Mutating a minibinder against a Prosthecobacter membrane protein

The starting design is a 66-residue helical minibinder that lies mainly against the helices of a putative membrane protein from Prosthecobacter. Its structures and all the outcomes below come from computation, not from measured binding.

The target, possibly one domain of the protein, is: MKSYKMITLLAAFASLGFLANSIQAEDAKSTVNSTDESFVKSASQMGIGEVQVASLGVRKGARADVKELAEKMVTAHTALNAEISALAKSKNVAISTVTDPSDTETLKDLENTDTGDNFDKAFLAELESAHKDAIALFEDAAKDSADADVKNLASKALPELRSHLDMIQAAQKK

The starting binder is: QFEEDFEEEFEQIDTLDELFSFITSPEFLEFLAELASGDEDAQRLYRDFIADFQETIDDLARRERR

This is the structural model for those sequences.
Amino acid sequence: MKSYKMITLLAAFASLGFLANSIQAEDAKSTVNSTDESFVKSASQMGIGEVQVASLGVRKGARADVKELAEKMVTAHTALNAEISALAKSKNVAISTVTDPSDTETLKDLENTDTGDNFDKAFLAELESAHKDAIALFEDAAKDSADADVKNLASKALPELRSHLDMIQAAQKK
Amino acid sequence: QFEEDFEEEFEQIDTLDELFSFITSPEFLEFLAELASGDEDAQRLYRDFIADFQETIDDLARRERR
């Protein structure tokens, strides 16, 4: 079981300093205002759900273009999640690694949908909804954030998020 | 050290289900965040790891299509 081996390796790694830093970060006050703190937490939670949904699309997508889109989503959002997590650490913002309950329900619904047109439609609709929400969240941060690093992360991510939405909507028209 | 252990775990992934267990774990996210927030050596490892993910996803998806 690869997850057990990973947990053991992560535990050994964390004992050198990571767990102590994480505990300290959870107790430390954030260095950003409450609006920016909320952005970091929301962006992290959305990103976790996005990778999970995209992973189902890689496995269960029927159309070749849907599977290719899903592969792009897994890679791009894994990288974005790492950037958000690094930002959270630098600002002493605690983020959750637990799947949001609404994402859990979405994942169950997609998992229970058989590979075929119905899966591809439901998958693309979920990606579209998630990207519209993410774009709105990131636009607000890019415009209004008081923290330069938060504003920069949001501004850099927006072109790619908009490109993803265009690809999703193009796939929906086929 | 942990670079080598992590690569060893990643190289053992043979199926999409194994990959999805790996990339959706909370432990993986924490590991990537530490790499992404680290020094130049850690960030180089992060970039190499993300590239390995792309290759692994592509390979597994091709096998699944056949």

The binder's second helix sets Leu16, Phe20 and Ile23 against the target's Val51, Ser55, Val58 and Arg59, and its Asp17 forms a salt bridge with that arginine. The third helix reaches target Ala82 and Ser85, while the fourth follows the target from Glu71 to Ala82. Each variant is made from the running best, initially this design, and mutations always refer to the binder.

The Glu9→Ile/Pro26→Ala/Glu34→Asp variant is predicted to bind about as well as the running best. Of the original residues, Pro26 rests on target Thr97, Glu34 grazes target Phe13 and Lys89, and Glu9 has no lasting contact. The variant cannot be placed reliably, so contacts do not explain the tie. The starting design stays.

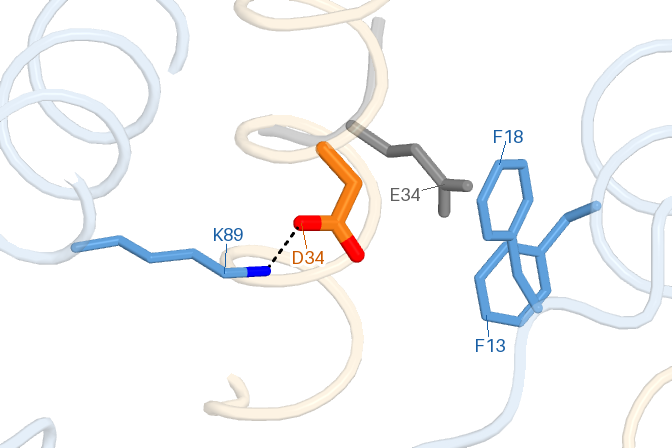
Glu34→Asp near target Phe13, Phe18 and Lys89, with the old side chain gray, the new one orange and target residues blue. In every panel, a dashed line is a polar contact in that particular model; some don't hold up in repeat predictions, and the text doesn't count them.

The set Ile13→Leu/Leu16→Phe/Glu27→Asp is predicted to underperform the running best. Only Leu16 is firmly engaged beforehand, against target Val58 and Arg59. A rigid ring may fit poorly there, but with several mutations and an uncertain pose, that is a guess. None is kept.

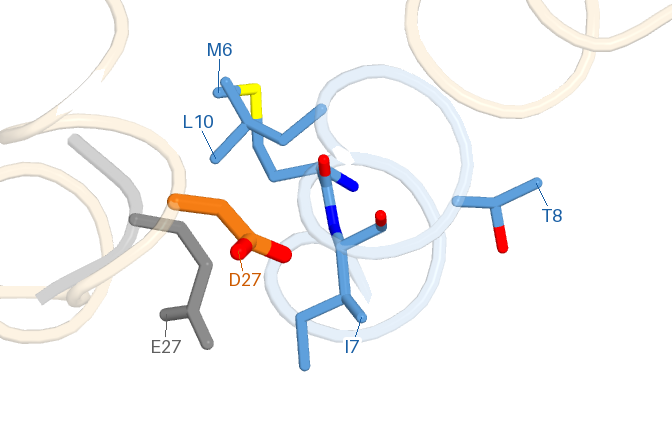
Glu27→Asp with target Met6, Ile7, Thr8 and Leu10.

In the modelling, Leu29→Glu appears to compromise binding. The leucine lies against target Ile48, and the variant has no dependable pose. Glutamate probably pays to shed water at this nonpolar contact without gaining a charged partner. Leucine stays.

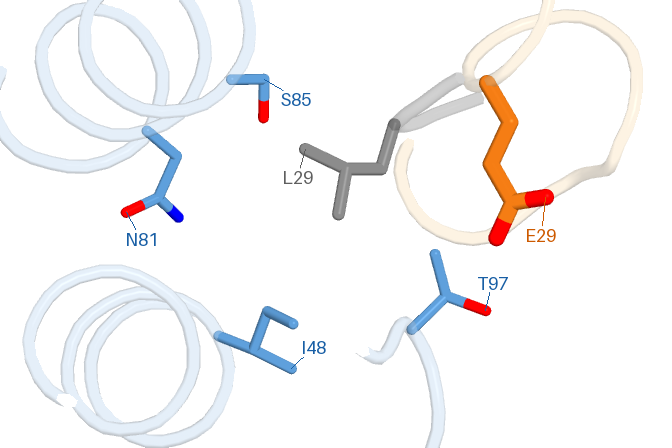
Leu29→Glu with target Ile48, Asn81, Ser85 and Thr97.

Phe2→Leu/Ala61→Asp leaves predicted affinity about level. Leu2 settles against target Phe13, which the phenylalanine only brushed, but Asp61 brings a negative charge close to target Glu71. The effects may cancel, or both may be small. Neither mutation is carried forward.

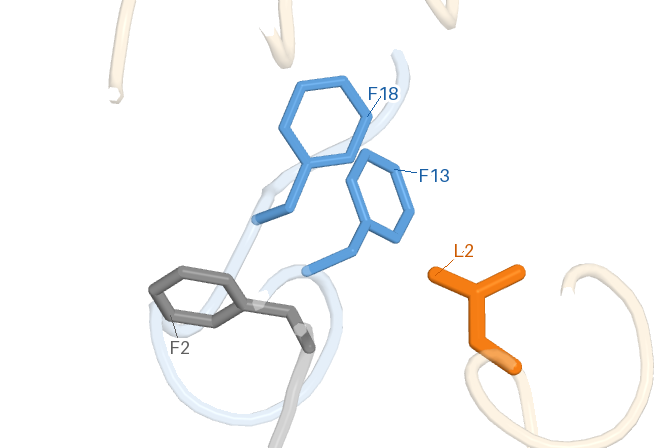
Phe2→Leu with target Phe13 and Phe18.

The computed interface for Thr24→Phe/Asp58→Lys is better than that of the running best. In the second helix, Thr24 hardly reaches target Gln52, whereas Phe24 covers both it and Val51. In the fourth, Lys58 removes a negative charge from beside target Glu71, though it makes little contact itself. Added packing and relieved repulsion could each contribute, and both mutations are kept.

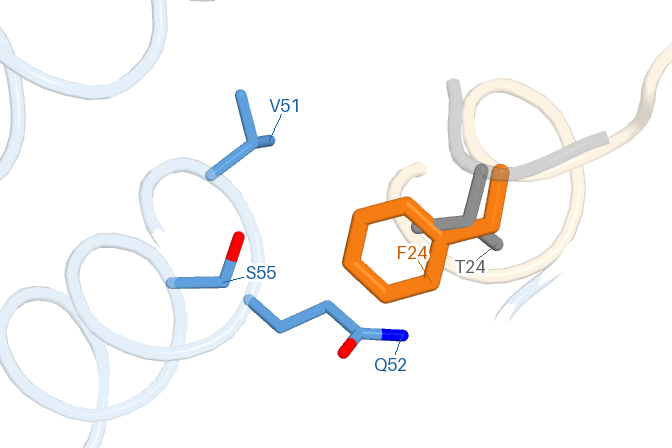
Thr24→Phe with target Val51, Gln52 and Ser55.

The Ile13→Leu/Phe53→Tyr/Ala61→Val variant is predicted to be a far weaker binder. In the running best, the backbone of Ile13 hydrogen-bonds to target Lys2, Phe53 sits on target Val74, Thr75 and Thr78, and Ala61 is only lightly engaged. No reliable pose emerges. Tyrosine's hydroxyl may be hard to accommodate at a packed site, but its effect is not isolated. The set is dropped.

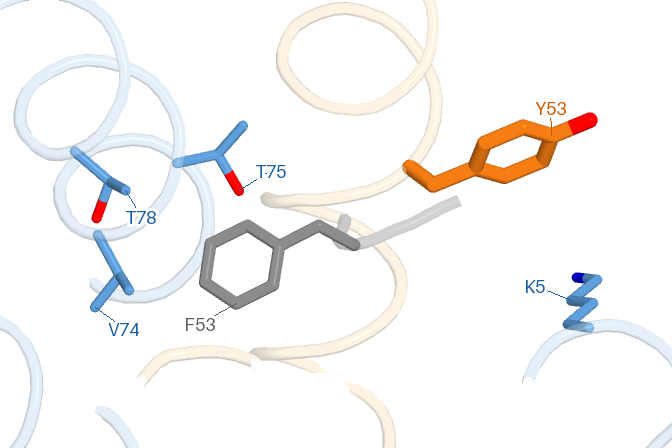
Phe53→Tyr with target Lys5, Val74, Thr75 and Thr78.

Ile13→Trp/Ala33→Met/Phe53→Leu is expected to fall far short of the running best. Besides changing two of the same sites, it lengthens Ala33, which fits against target Ser85 and Ala86. Methionine could hold the helices apart there, although the pose is too uncertain to tell. These mutations are also discarded.

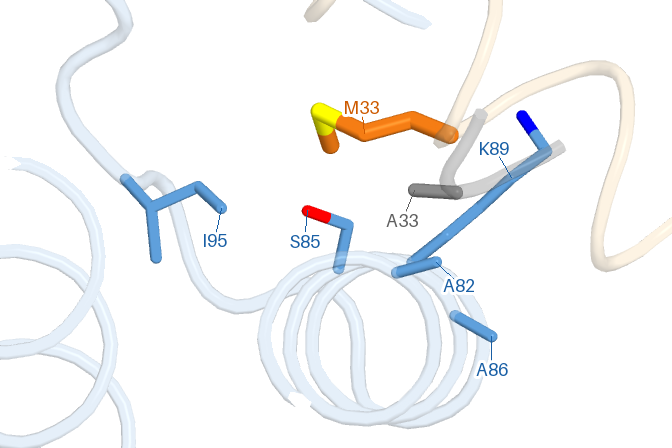
Ala33→Met with target Ala82, Ser85, Ala86, Lys89 and Ile95.

By prediction, Tyr46→Phe boosts binding. The tyrosine, in the fourth helix, leans on target Ala79 and hydrogen-bonds to its backbone. Phenylalanine gives up that bond and lies across target Ala79 and Ala82. This alanine patch seems to favor a plain nonpolar ring, perhaps because the hydrogen bond does not repay the cost of taking the hydroxyl out of water. Phe46 is kept.

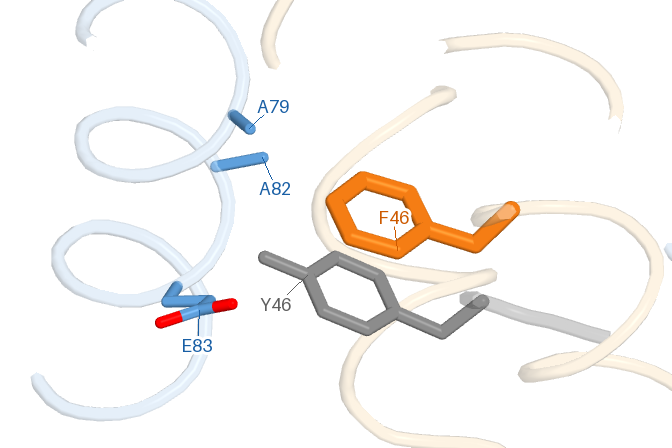
Tyr46→Phe with target Ala79, Ala82 and Glu83.

Ser37→Gly/Gln54→Asp/Ile57→Val brings a predicted gain in affinity. Asp54 preserves the glutamine's contact with target Thr75 and adds a hydrogen bond, a natural pairing of carboxylate and hydroxyl. Val57 stays on target Glu71 but leaves Val74. Gly37, like the serine, just skims target Ala86, while binder Ala36 now meets target Ala82 and Glu83. Shorter side chains may let the helices sit closer, and all three are carried forward together.

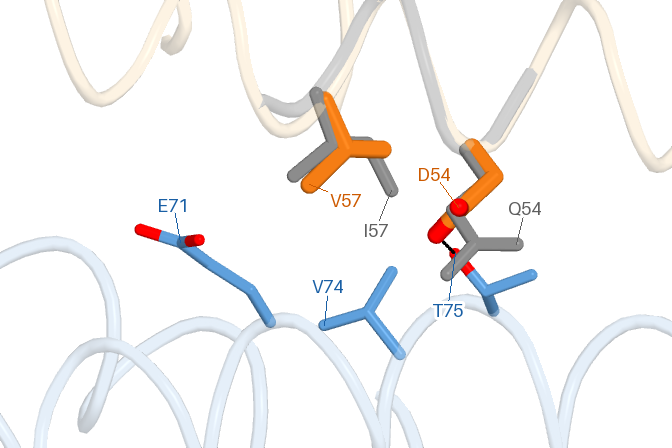
Ile57→Val and Gln54→Asp with target Glu71, Val74 and Thr75.

With Arg63→Lys, the computed interface is about equal to that of the running best. Neither residue holds a contact with the target, and the charge is conserved. Arginine stays.

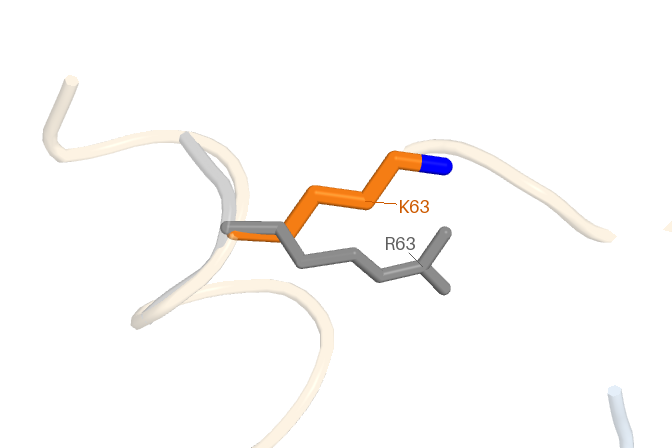
Arg63→Lys, with no target residue close enough to show.

The Glu9→Leu/Asp17→Lys/Asp54→Glu variant is modelled as a much weaker binder. Glu9 has no regular partner, but Asp17 pairs with target Arg59 and Asp54 with target Thr75. Lysine would turn the salt bridge into repulsion, and the longer glutamate might misplace the hydrogen bond. Both explanations are tentative without a trustworthy pose. The set is not kept.

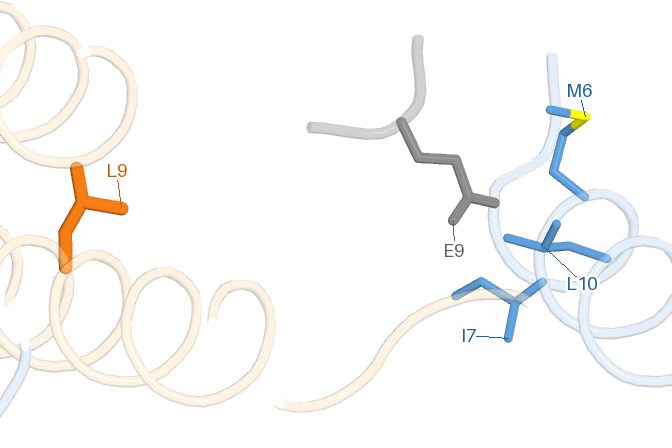
Glu9→Leu with target Met6, Ile7 and Leu10.

The set Glu8→Pro/Glu27→Asp/Ala36→Leu is predicted to do worse than the running best. Positions 8 and 27 remain unengaged. Leu36 meets target Ala82 and Glu83 as the alanine did, but the binder shifts, gaining a salt bridge from its Glu34's neighbor on the helix face, Glu30, to target Lys89 while its Phe46 loses target Glu83. Leucine's bulk may be responsible, or proline may disturb the first helix. The running best stands.

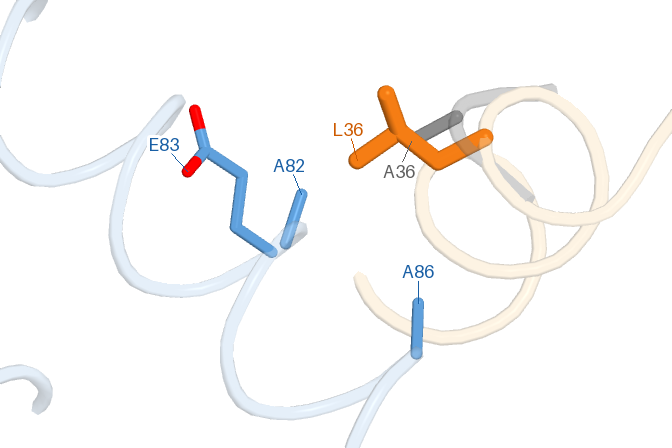
Ala36→Leu with target Ala82, Glu83 and Ala86.

In the calculations, Leu32→Phe appears to compromise binding severely. The ring retains the leucine's contact with target Ala82 and extends to Thr78, so lost packing at this position is not the explanation. Binder Phe53 already occupies target Thr78, and the two rings may crowd each other. Leucine is retained.

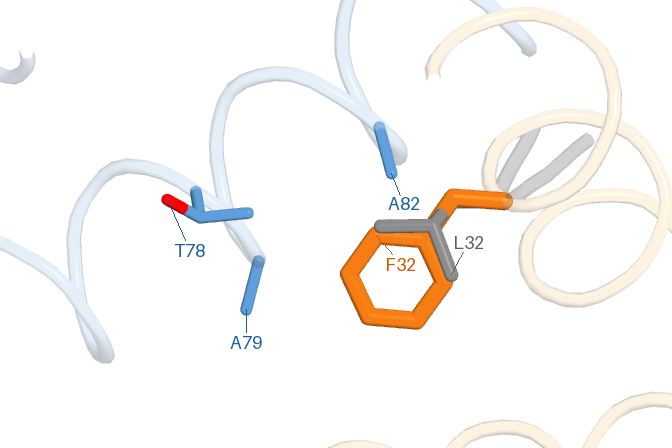
Leu32→Phe with target Thr78, Ala79 and Ala82.

Glu8→Arg gives about the same predicted affinity. Neither side chain engages the target, so the charge reversal has no evident partner. Binder Glu34 loses touch with target Phe18 at no apparent cost. The mutation is not adopted.

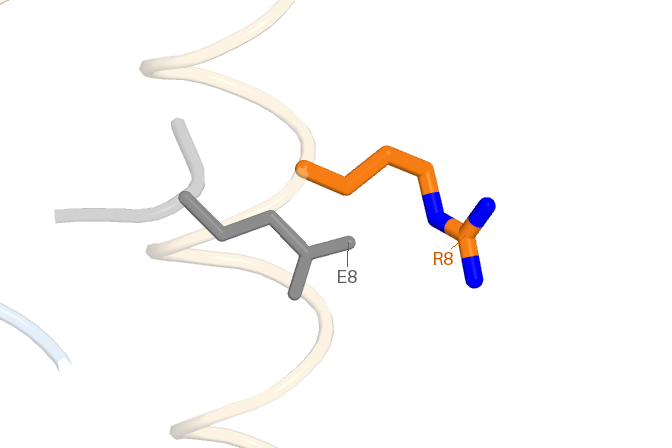
Glu8→Arg, with no target residue near enough to draw.

The computed interface for Glu7→Lys is likewise on a par with the running best. This first-helix position makes no persistent target contact with either charge. Glutamate stays.

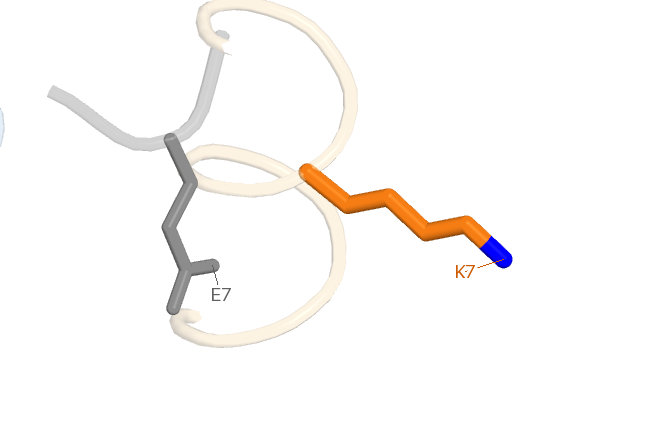
Glu7→Lys, shown without target residues because none is close.

The Leu32→Phe/Ala42→Asp/Phe53→Ile variant is predicted to be a stronger binder. Phe32 again spans target Thr78 and Ala82, but Ile53 only grazes target Thr75 and Thr78, where Phe53 was firmly seated. Position 42 stays out of contact. The binder shifts, bringing its Ile23 onto target Thr78 and its Val57 onto target Val58. Since Phe32 alone fares so poorly, its companions matter. The likeliest reading is that shrinking residue 53 makes room for the new ring, though Asp42 may contribute. All three are kept.

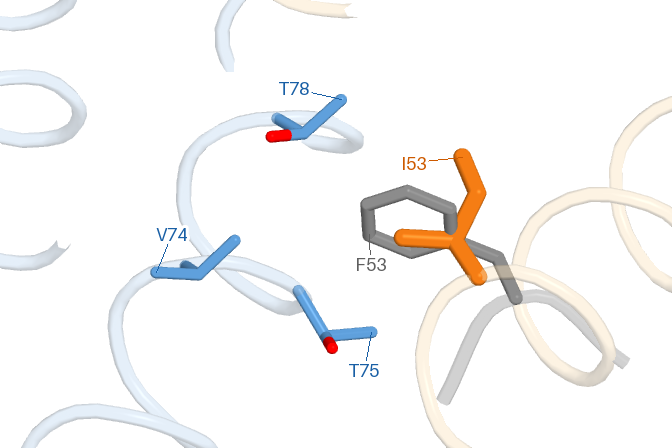
Phe53→Ile with target Val74, Thr75 and Thr78.

Leu19→Phe is predicted to underperform the running best by a wide margin. Neither residue has a stable target contact, yet the pose changes. The first helix gains contacts, while binder Phe20, Ile23 and Leu29 lose target Arg59, Thr78 and Asn81, respectively. The ring may disrupt the binder's internal packing and so displace its binding face. Leucine stays.

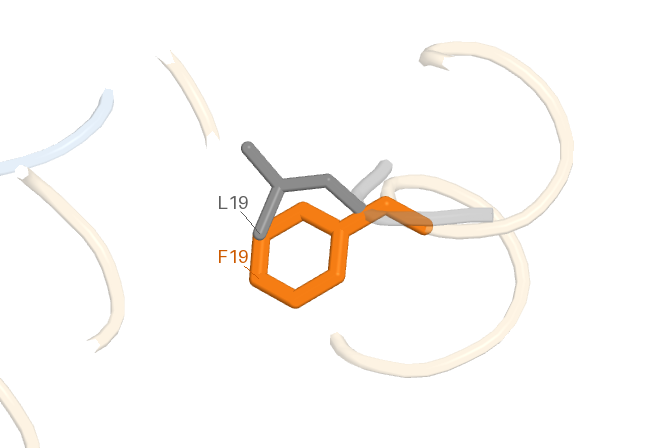
Leu19→Phe, with no target residue in drawing range.

According to the modelling, Ala33→Ile/Phe46→Ile sharply weakens binding. It puts a branched side chain where Ala33 meets target Ser85 and Ala86, and removes the ring lying over target Ala79, Ala82 and Glu83. Either could spoil the fit, and the variant cannot be positioned with confidence. Both mutations are dropped.

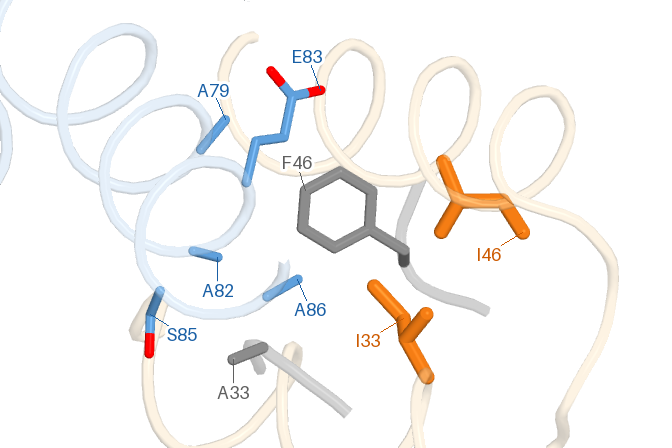
Phe46→Ile and Ala33→Ile with target Ala79, Ala82, Glu83, Ser85 and Ala86.

The overall best carries Thr24→Phe/Leu32→Phe/Ser37→Gly/Ala42→Asp/Tyr46→Phe/Phe53→Ile/Gln54→Asp/Ile57→Val/Asp58→Lys. It has a confidently modelled interface and is predicted to bind far better than the starting design.

Its sequence is: QFEEDFEEEFEQIDTLDELFSFIFSPEFLEFFAELAGGDEDDQRLFRDFIADIDETVKDLARRERR

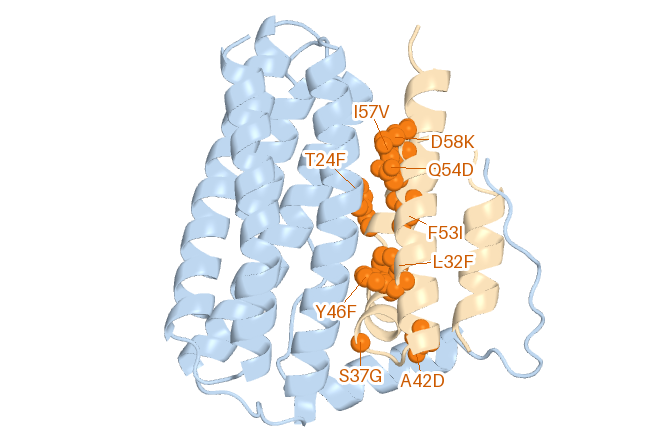
The final complex, with the target pale blue, the binder pale orange and side chains that differ from the start as orange spheres.

For this target, the predictions favor nonpolar coverage of two helical surfaces. Binder Leu16, Phe20 and Phe24 cover the stretch from target Val51 to Arg59, while binder Ile23, Leu29, Phe32 and Phe46 cover target Thr78 to Ser85. Position 46 does better with phenylalanine than tyrosine, and a ring at 32 is favored only in combination, probably needing a smaller residue at 53. The favored polar contacts are binder Asp17 with target Arg59 and binder Asp54 with target Thr75.

The predictions argue against glutamate at binder position 29 and a ring at 19. Less firmly, because those mutations come in groups, they favor keeping alanine at 33 and 36, avoiding positive charge opposite target Arg59, and keeping negative charge at 58 away from target Glu71.